Researcher: The target is a polymerase nucleotidyl transferase domain-containing protein from Enterobacterales.

Target sequence: MKSLVLFGSKARHDSDAGSDIDLLGIYDGEKIKSIAHESVHLFLYPEETILEKMTSGDLFALHLKEESIPLYGEDLISDIFSKFEYKKKL

Starting VH and VL, numbered sequentially along each chain: VH: EVQLVESGGGLVQPGGSLRLSCAASGYTFSDYYIHWVRQAPGKGLEWIGGIRTKYGTIIFSPKFKGRFTISADTSKNTAYLQMNSLRAEDTAVYYCARTVIFYALAYWGQGTLVTVSS VL: DIQMTQSPSSLSASVGDRVTITCRASSSSSLTLLHWYQQKPGKAPKLLIYSSSILRSGVPSRFSGSRSGTDFTLTISSLQPEDFATYYCQQVSYSLTFGQGTKVEIK

Folding the sequences together gives this model.
């Protein structure tokens, strides 16, 4: 696993949004995976997949850029998130 | 208590312009998106766009980009929707709404009616 | 852009009935950013459920949400008189897209 971010209500400290711990990991796999255990949700993304979402203007990617807290691998996260571009045509 | 109040609706002729205001209170204005959503009489909800001043972010439906613009004045805790080249199809109740998280619209104003008619 | 197909467009039910409303997304590429709203005539929508299944604070526990693939479901386990309203889903991808709405009427 190359990097990890906290996102969602725990990243915002916002009690109105719920109590789950939402984690996104950038990993060496080929597909998006999700793992849920009790109140923890881990989403695993290939690097190229999260980069594609940033460069295409996906609004979940924008949420990650604006709200997430890096836990591990900060330099990779900063590099990928800086490449976000709003979608020019829908 | 979070409150949003829309104003500036009314009757306008086709081709005309109108600016709507959304006065926000009860929270730190820059921390959350304010979105504009409209509803034509008897029809469903239609998203127009949103603004968050903390990062200078504006997101827009491509349908309205170019005819409508969104802005805000953080010193007045107010978001604006500028509507130009209005058509009869733009007749609707216009709501502003504040997000909580993941673009979920948790707080809504009561709406302001815009009628575009000759 | 992702389209939401909401079904049924209307239904009639009695107090105490179990009611199920479905939204289907045109693509499964979006994560669980789908939200449910209730709207009564002349009023603004109210957020009920966000992220498919999380109840907003103050919403009665008879409301629940779930997801299976591209199908998202709102369930009212035992319909109450105050639940007669129109319900909308909203998904988030490159834009915010609402379903067409489901009107729940008294039988």

Modeller: All structures here are computed, so every effect on binding is a prediction rather than a measurement.

Researcher: What does VL S93H, in CDR-L3, do?

Modeller: It scores above the starting design and becomes the baseline. VL Ser93 makes a backbone-to-backbone hydrogen bond with target Leu59. Histidine keeps that and adds a hydrogen bond to target Asp58, a plausible source of the gain. Elsewhere, VH Asp31 picks up a backbone hydrogen bond to target Arg12.

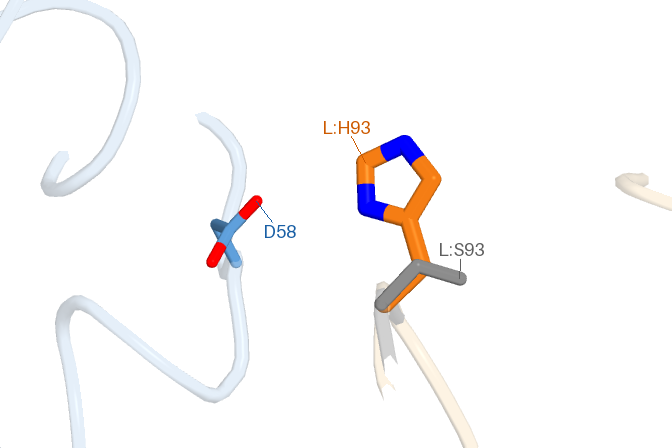
VL S93H beside target Asp58, with the old side chain gray, the new one orange and target residues blue. In every panel, a dashed line is a polar contact in that particular model; the discussion ignores those that don't recur across predictions.

Researcher: How about VH R52H in CDR-H2, with S29D and L31W in CDR-L1 of VL?

Modeller: The combination scores above the baseline and replaces it. VL Leu31 lies against target Phe43, Tyr45 and Phe60. The larger tryptophan hydrogen-bonds to Tyr45 and spreads across Tyr45, Ile50, Lys53, Asp58, Phe60, Ala61 and Leu64, a largely hydrophobic surface. VL Asp29 trades serine's hydrogen bond to target Tyr45 for a salt bridge with Lys53, though it sits near the similarly charged Asp58. VH His52 gives up arginine's salt bridges with target Glu66 and Glu67, but also removes a positive charge near Arg12. No single change can take the credit.

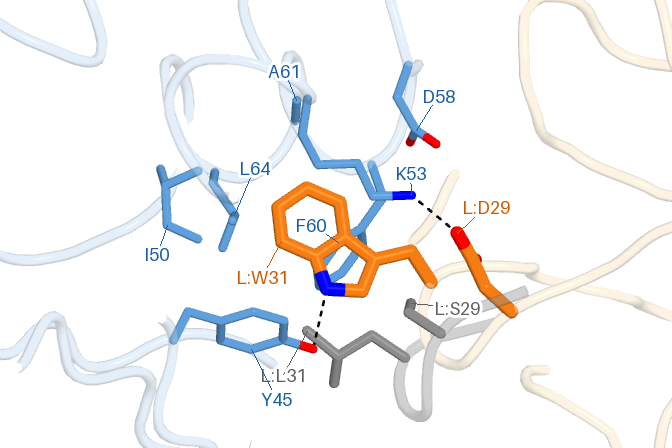
VL L31W and S29D with target Tyr45, Ile50, Lys53, Asp58, Phe60, Ala61 and Leu64.

Researcher: And VH I101G with Y103F, both in CDR-H3?

Modeller: That pair scores far below the baseline. VH Ile101 rests on target Gly8, Ser9 and Arg12, whereas glycine, with no side chain, only grazes Gly8 and His63. Phenylalanine at VH 103 still meets target Leu59 and His63, but lacks the hydroxyl that bonds to their backbone. Either loss could matter.

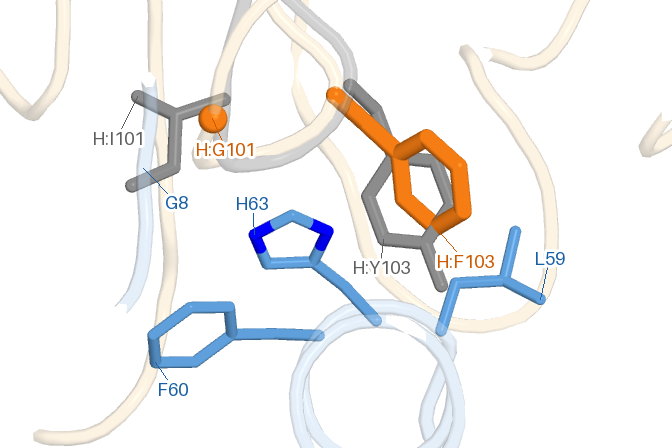
VH Y103F and I101G near target Gly8, Leu59, Phe60 and His63, with the old binder overlaid on the new pose.

Researcher: What if VL takes leucines in CDR-L1 and CDR-L3, through S30L, H93L and Y94L?

Modeller: The result scores far below the baseline. VL Leu93 keeps the backbone bond to target Leu59 but cannot hydrogen-bond to the Asp58 side chain. VL Tyr94 covers target Ser56, Gly57, Asp58 and Lys87, while leucine reaches only Asp58. VL Leu30 finds target Ile32, apparently too little compensation.

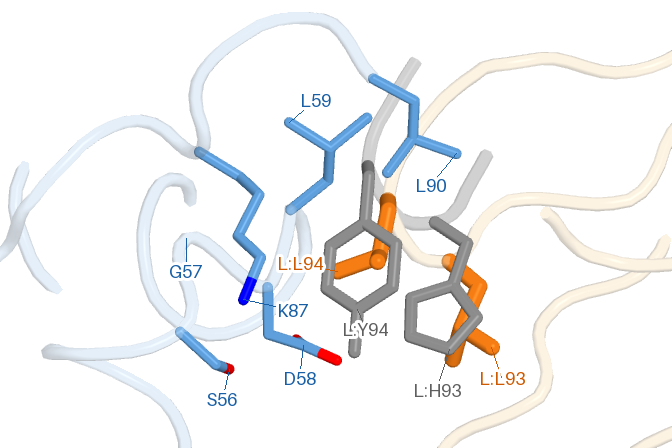
VL Y94L and H93L with target Ser56, Gly57, Asp58, Leu59, Lys87 and Leu90.

Researcher: Where does VH I59L in CDR-H2, paired with V100S in CDR-H3, land?

Modeller: It scores above the baseline, and both changes carry forward. VH Leu59 touches target Leu59 and Tyr86, just as isoleucine does. VH Ser100 retains the backbone hydrogen bond to target Arg12 and drops valine's contact with Asp16. A small polar residue may suit that charged neighborhood, but the contacts don't really explain the gain.

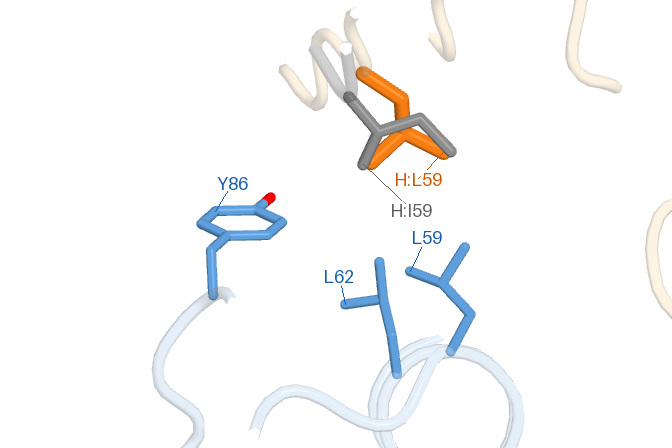
VH I59L with target Leu59, Leu62 and Tyr86.

Researcher: What about VL S30R alone, in CDR-L1?

Modeller: It scores below the baseline. Serine only brushes target Tyr45, and arginine only brushes Ser34 and Tyr45. The new charge finds no partner, though such faint contacts leave the cause unclear.

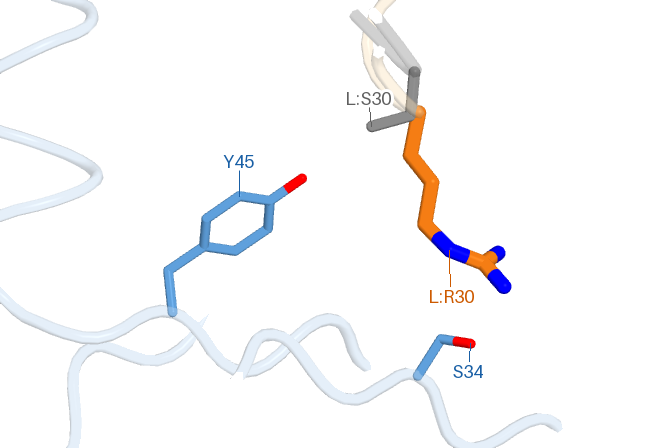
VL S30R near target Ser34 and Tyr45.

Researcher: Suppose VH I101T comes with VL Y94K, one in each third loop?

Modeller: Together they score far below the baseline. VH Thr101 keeps target Gly8 but loses Ser9 and Arg12. VL Lys94 hydrogen-bonds to the backbone of target Ser56 and still touches Lys87, yet leaves Gly57 and Asp58 uncovered. The bonds from VH Ser100 to target Arg12 and VL His93 to target Asp58 also vanish, so both patches seem to loosen.

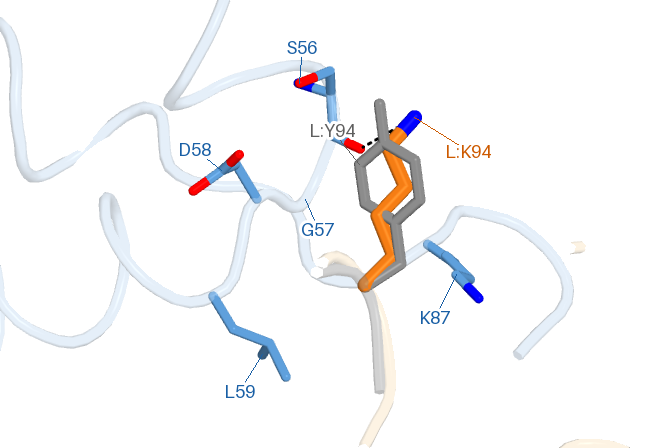
VL Y94K with target Ser56, Gly57, Asp58, Leu59 and Lys87.

Researcher: How does a step with larger rings fare, VH Y32W in CDR-H1 plus VH I101W?

Modeller: It scores far below the baseline. Both tryptophans keep the old contacts and reach target Asp14, and VH Trp101 also meets Ala17. However, VH Ser100 loses its backbone bond to target Arg12. Bulky rings may crowd this polar loop, so touching more of the target need not help.

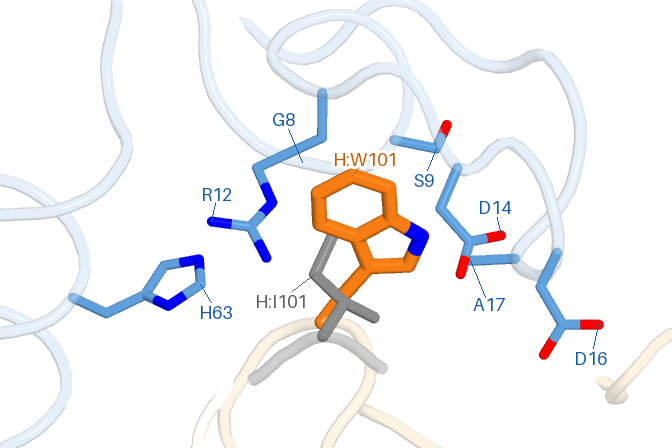
VH I101W with target Gly8, Ser9, Arg12, Asp14, Asp16, Ala17 and His63.

Researcher: Take VH Y55A in CDR-H2, VH R98K at the base of CDR-H3, and VL W31F.

Modeller: These score far below the baseline. VL Phe31 falls back to target Phe43, Tyr45 and Phe60, much like the original leucine, and has no ring nitrogen to bond to Tyr45. VH Ala55 loses tyrosine's hydrogen bond to the backbone of target Glu66 and its contact with Glu67. Neither residue at VH 98 steadily touches the target. The trimmed aromatics are the likelier causes, though they can't be separated.

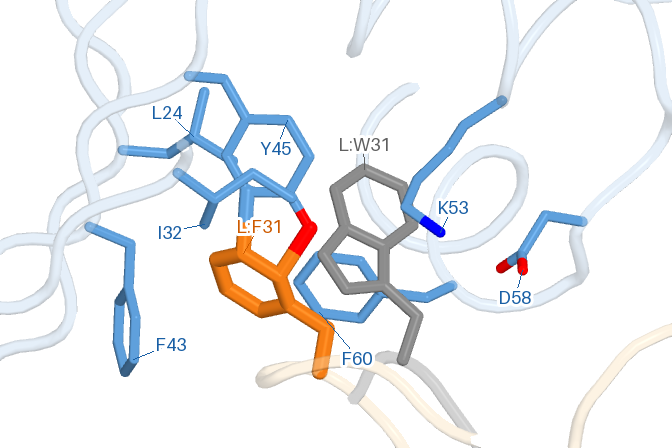
VL W31F with target Leu24, Ile32, Phe43, Tyr45, Lys53, Asp58 and Phe60.

Researcher: What happens with VH T57G in CDR-H2 and VH Y107H in CDR-H3?

Modeller: The design scores below the baseline. VH Thr57 hydrogen-bonds to target Glu66 and leans on Tyr86; glycine loses the bond and most of that contact. VH Tyr107 has only a glancing contact with target Asp16, which histidine drops. The missing threonine is the more visible loss.

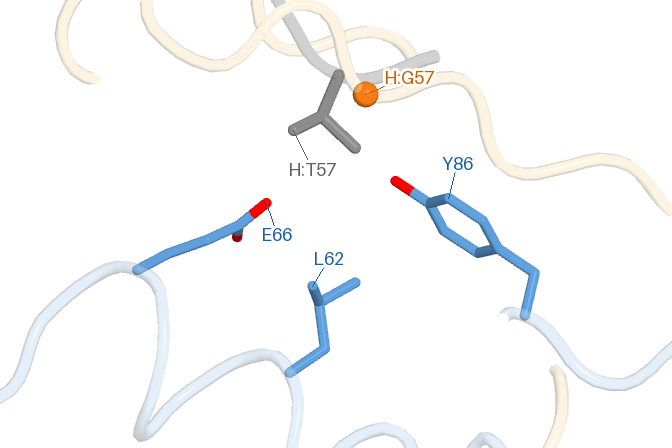
VH T57G with target Leu62, Glu66 and Tyr86.

Researcher: And VH R98Y by itself?

Modeller: That scores below the baseline. Neither side chain holds a steady target contact, so the effect is probably indirect, perhaps through loop shape. VH His52 gains a hydrogen bond to target Glu67, while VH Tyr55 loses its bond to the Glu66 backbone.

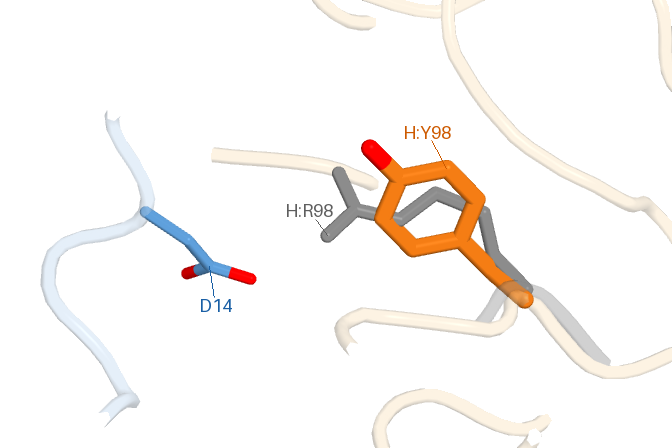
VH R98Y shown with target Asp14.

Researcher: What comes of VH D31E with VL S30T, one in each first loop?

Modeller: They score about level with the baseline, which stays in place. VH Asp31 skims target Arg12 and Glu67, and glutamate skims only Glu67. At VL 30, threonine is as marginal to target Tyr45 as serine. These conservative changes at the rim seem to matter little.

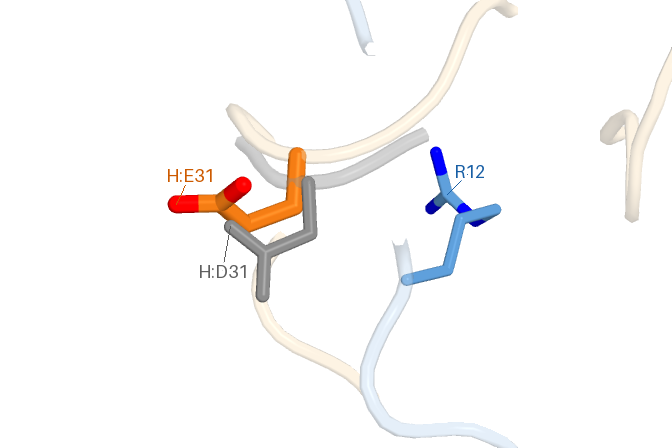
VH D31E near target Arg12.

Researcher: What does VH Y103F do on its own?

Modeller: Even alone, it scores far below the baseline. The ring still sits on target Leu59 and His63, but the hydrogen bonds to their backbone disappear and the pose shifts. VH Leu59 moves from target Tyr86 to Leu62, and VH Ser100 loses its bond to target Arg12. Since only a hydroxyl is removed, I infer that it anchors the pose. Its loss may also account for much of the earlier drop alongside VH I101G.

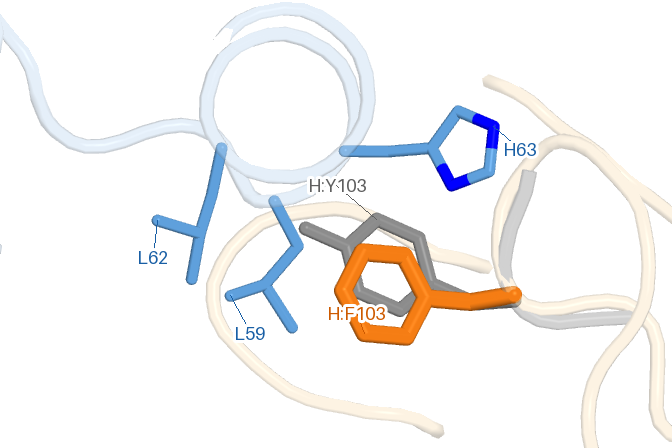
VH Y103F with target Leu59, Leu62 and His63, the old binder superimposed on the new pose.

Researcher: How about VH Y33D in CDR-H1 with VL D29E?

Modeller: This step scores far below the baseline. VH Tyr33 lies against target Glu66 and hydrogen-bonds to it. Aspartate, whose charge would repel Glu66, pairs with target Arg12 instead. The pose moves, and VH Tyr55 lets go of Glu66 too. Meanwhile, VL Glu29 loses the salt bridge to target Lys53, whether through its extra length or the shift.

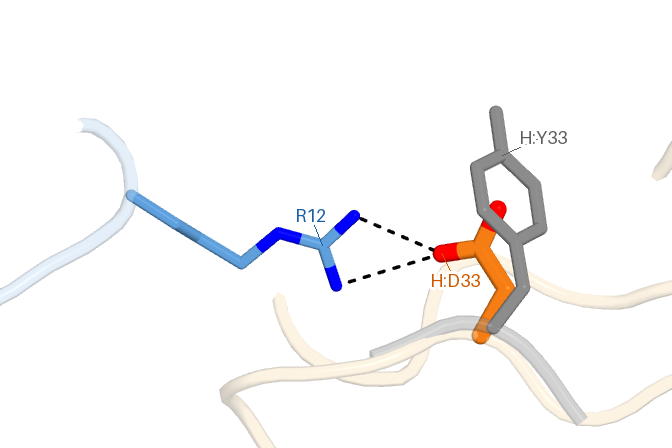
VH Y33D near target Arg12, with the old binder laid over the new pose.

Researcher: And VH Y32L and Y107F, together with VL L96A in CDR-L3?

Modeller: The trio scores far below the baseline. Locally, little differs: VH Leu32 still meets target Arg12, VH Phe107 settles against target Asp16, and VL Ala96 loses a faint touch on target Leu59. Farther off, VH Tyr55 loses its bond to target Glu66 and VH Ile101 leaves target Arg12, although VH Arg98 gains a salt bridge with target Asp14. The changed residues may support the loops, but their own contacts don't explain so large a fall.

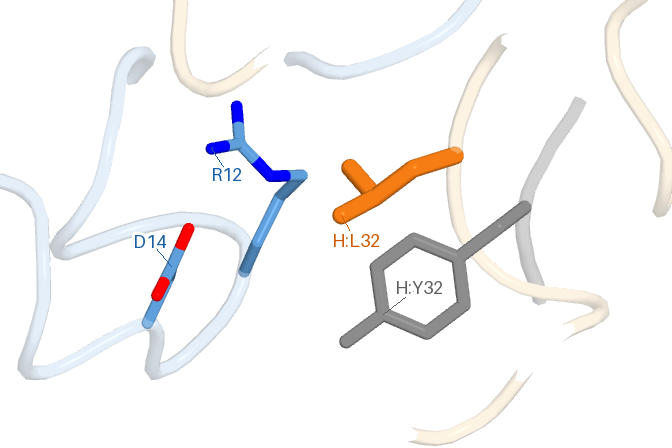
VH Y32L with target Arg12 and Asp14.

Researcher: What about VH Y33R and Y55E with VL Y94I?

Modeller: It scores far below the baseline, and the prediction settles on no reliable pose, so I can't describe new contacts. The step removes the VH tyrosines that hold target Glu66 and the VL tyrosine covering target Ser56 to Asp58 and Lys87. VH Glu55 would also put a negative charge beside an acidic patch.

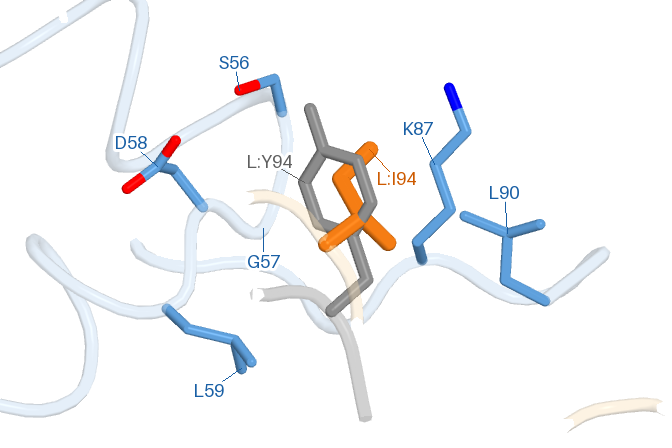
VL Y94I with target Ser56, Gly57, Asp58, Leu59, Lys87 and Leu90, in an uncertain pose.

Researcher: Which design is best overall?

Modeller: The one carrying VH R52H, I59L and V100S with VL S29D, L31W and S93H. It scores far above the start, and its predicted interface is confident.

Final sequences: VH: EVQLVESGGGLVQPGGSLRLSCAASGYTFSDYYIHWVRQAPGKGLEWIGGIHTKYGTILFSPKFKGRFTISADTSKNTAYLQMNSLRAEDTAVYYCARTSIFYALAYWGQGTLVTVSS VL: DIQMTQSPSSLSASVGDRVTITCRASSSDSWTLLHWYQQKPGKAPKLLIYSSSILRSGVPSRFSGSRSGTDFTLTISSLQPEDFATYYCQQVHYSLTFGQGTKVEIK

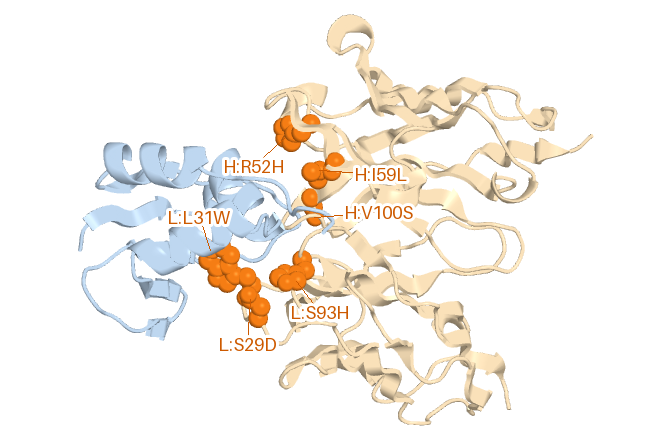
The whole final complex, with the target pale blue, the binder pale orange and side chains that differ from the start as orange spheres.

Researcher: So what does this target want from a binder?

Modeller: The predictions favor aromatics that both pack and hydrogen-bond. The clearest case is VH Tyr103, whose hydroxyl reaches the backbone of target Leu59 and His63. Histidine at VL 93, bonding to target Asp58, also has support from a single change.

The other preferences rest on combined changes or modelled contacts. They are tryptophan at VL 31 across the surface around target Tyr45 and Phe60, aspartate at VL 29 facing target Lys53, and tyrosine at VL 94 over target Ser56 to Asp58. Target Glu66 is best met by the neutral hydrogen-bond donors VH Tyr33, Tyr55 and Thr57. Around target Gly8, the favored residues are a medium hydrophobe at VH 101 and phenylalanine at VH 102, while VH Leu59 covers target Leu59 and Tyr86.

The predictions disfavor stripping those hydroxyls, shrinking the aromatics, putting acids beside target Glu66 or crowding target Arg12 with tryptophans. They also argue for leaving VL 30 small and keeping VH Arg98, although neither makes a firm contact with the target.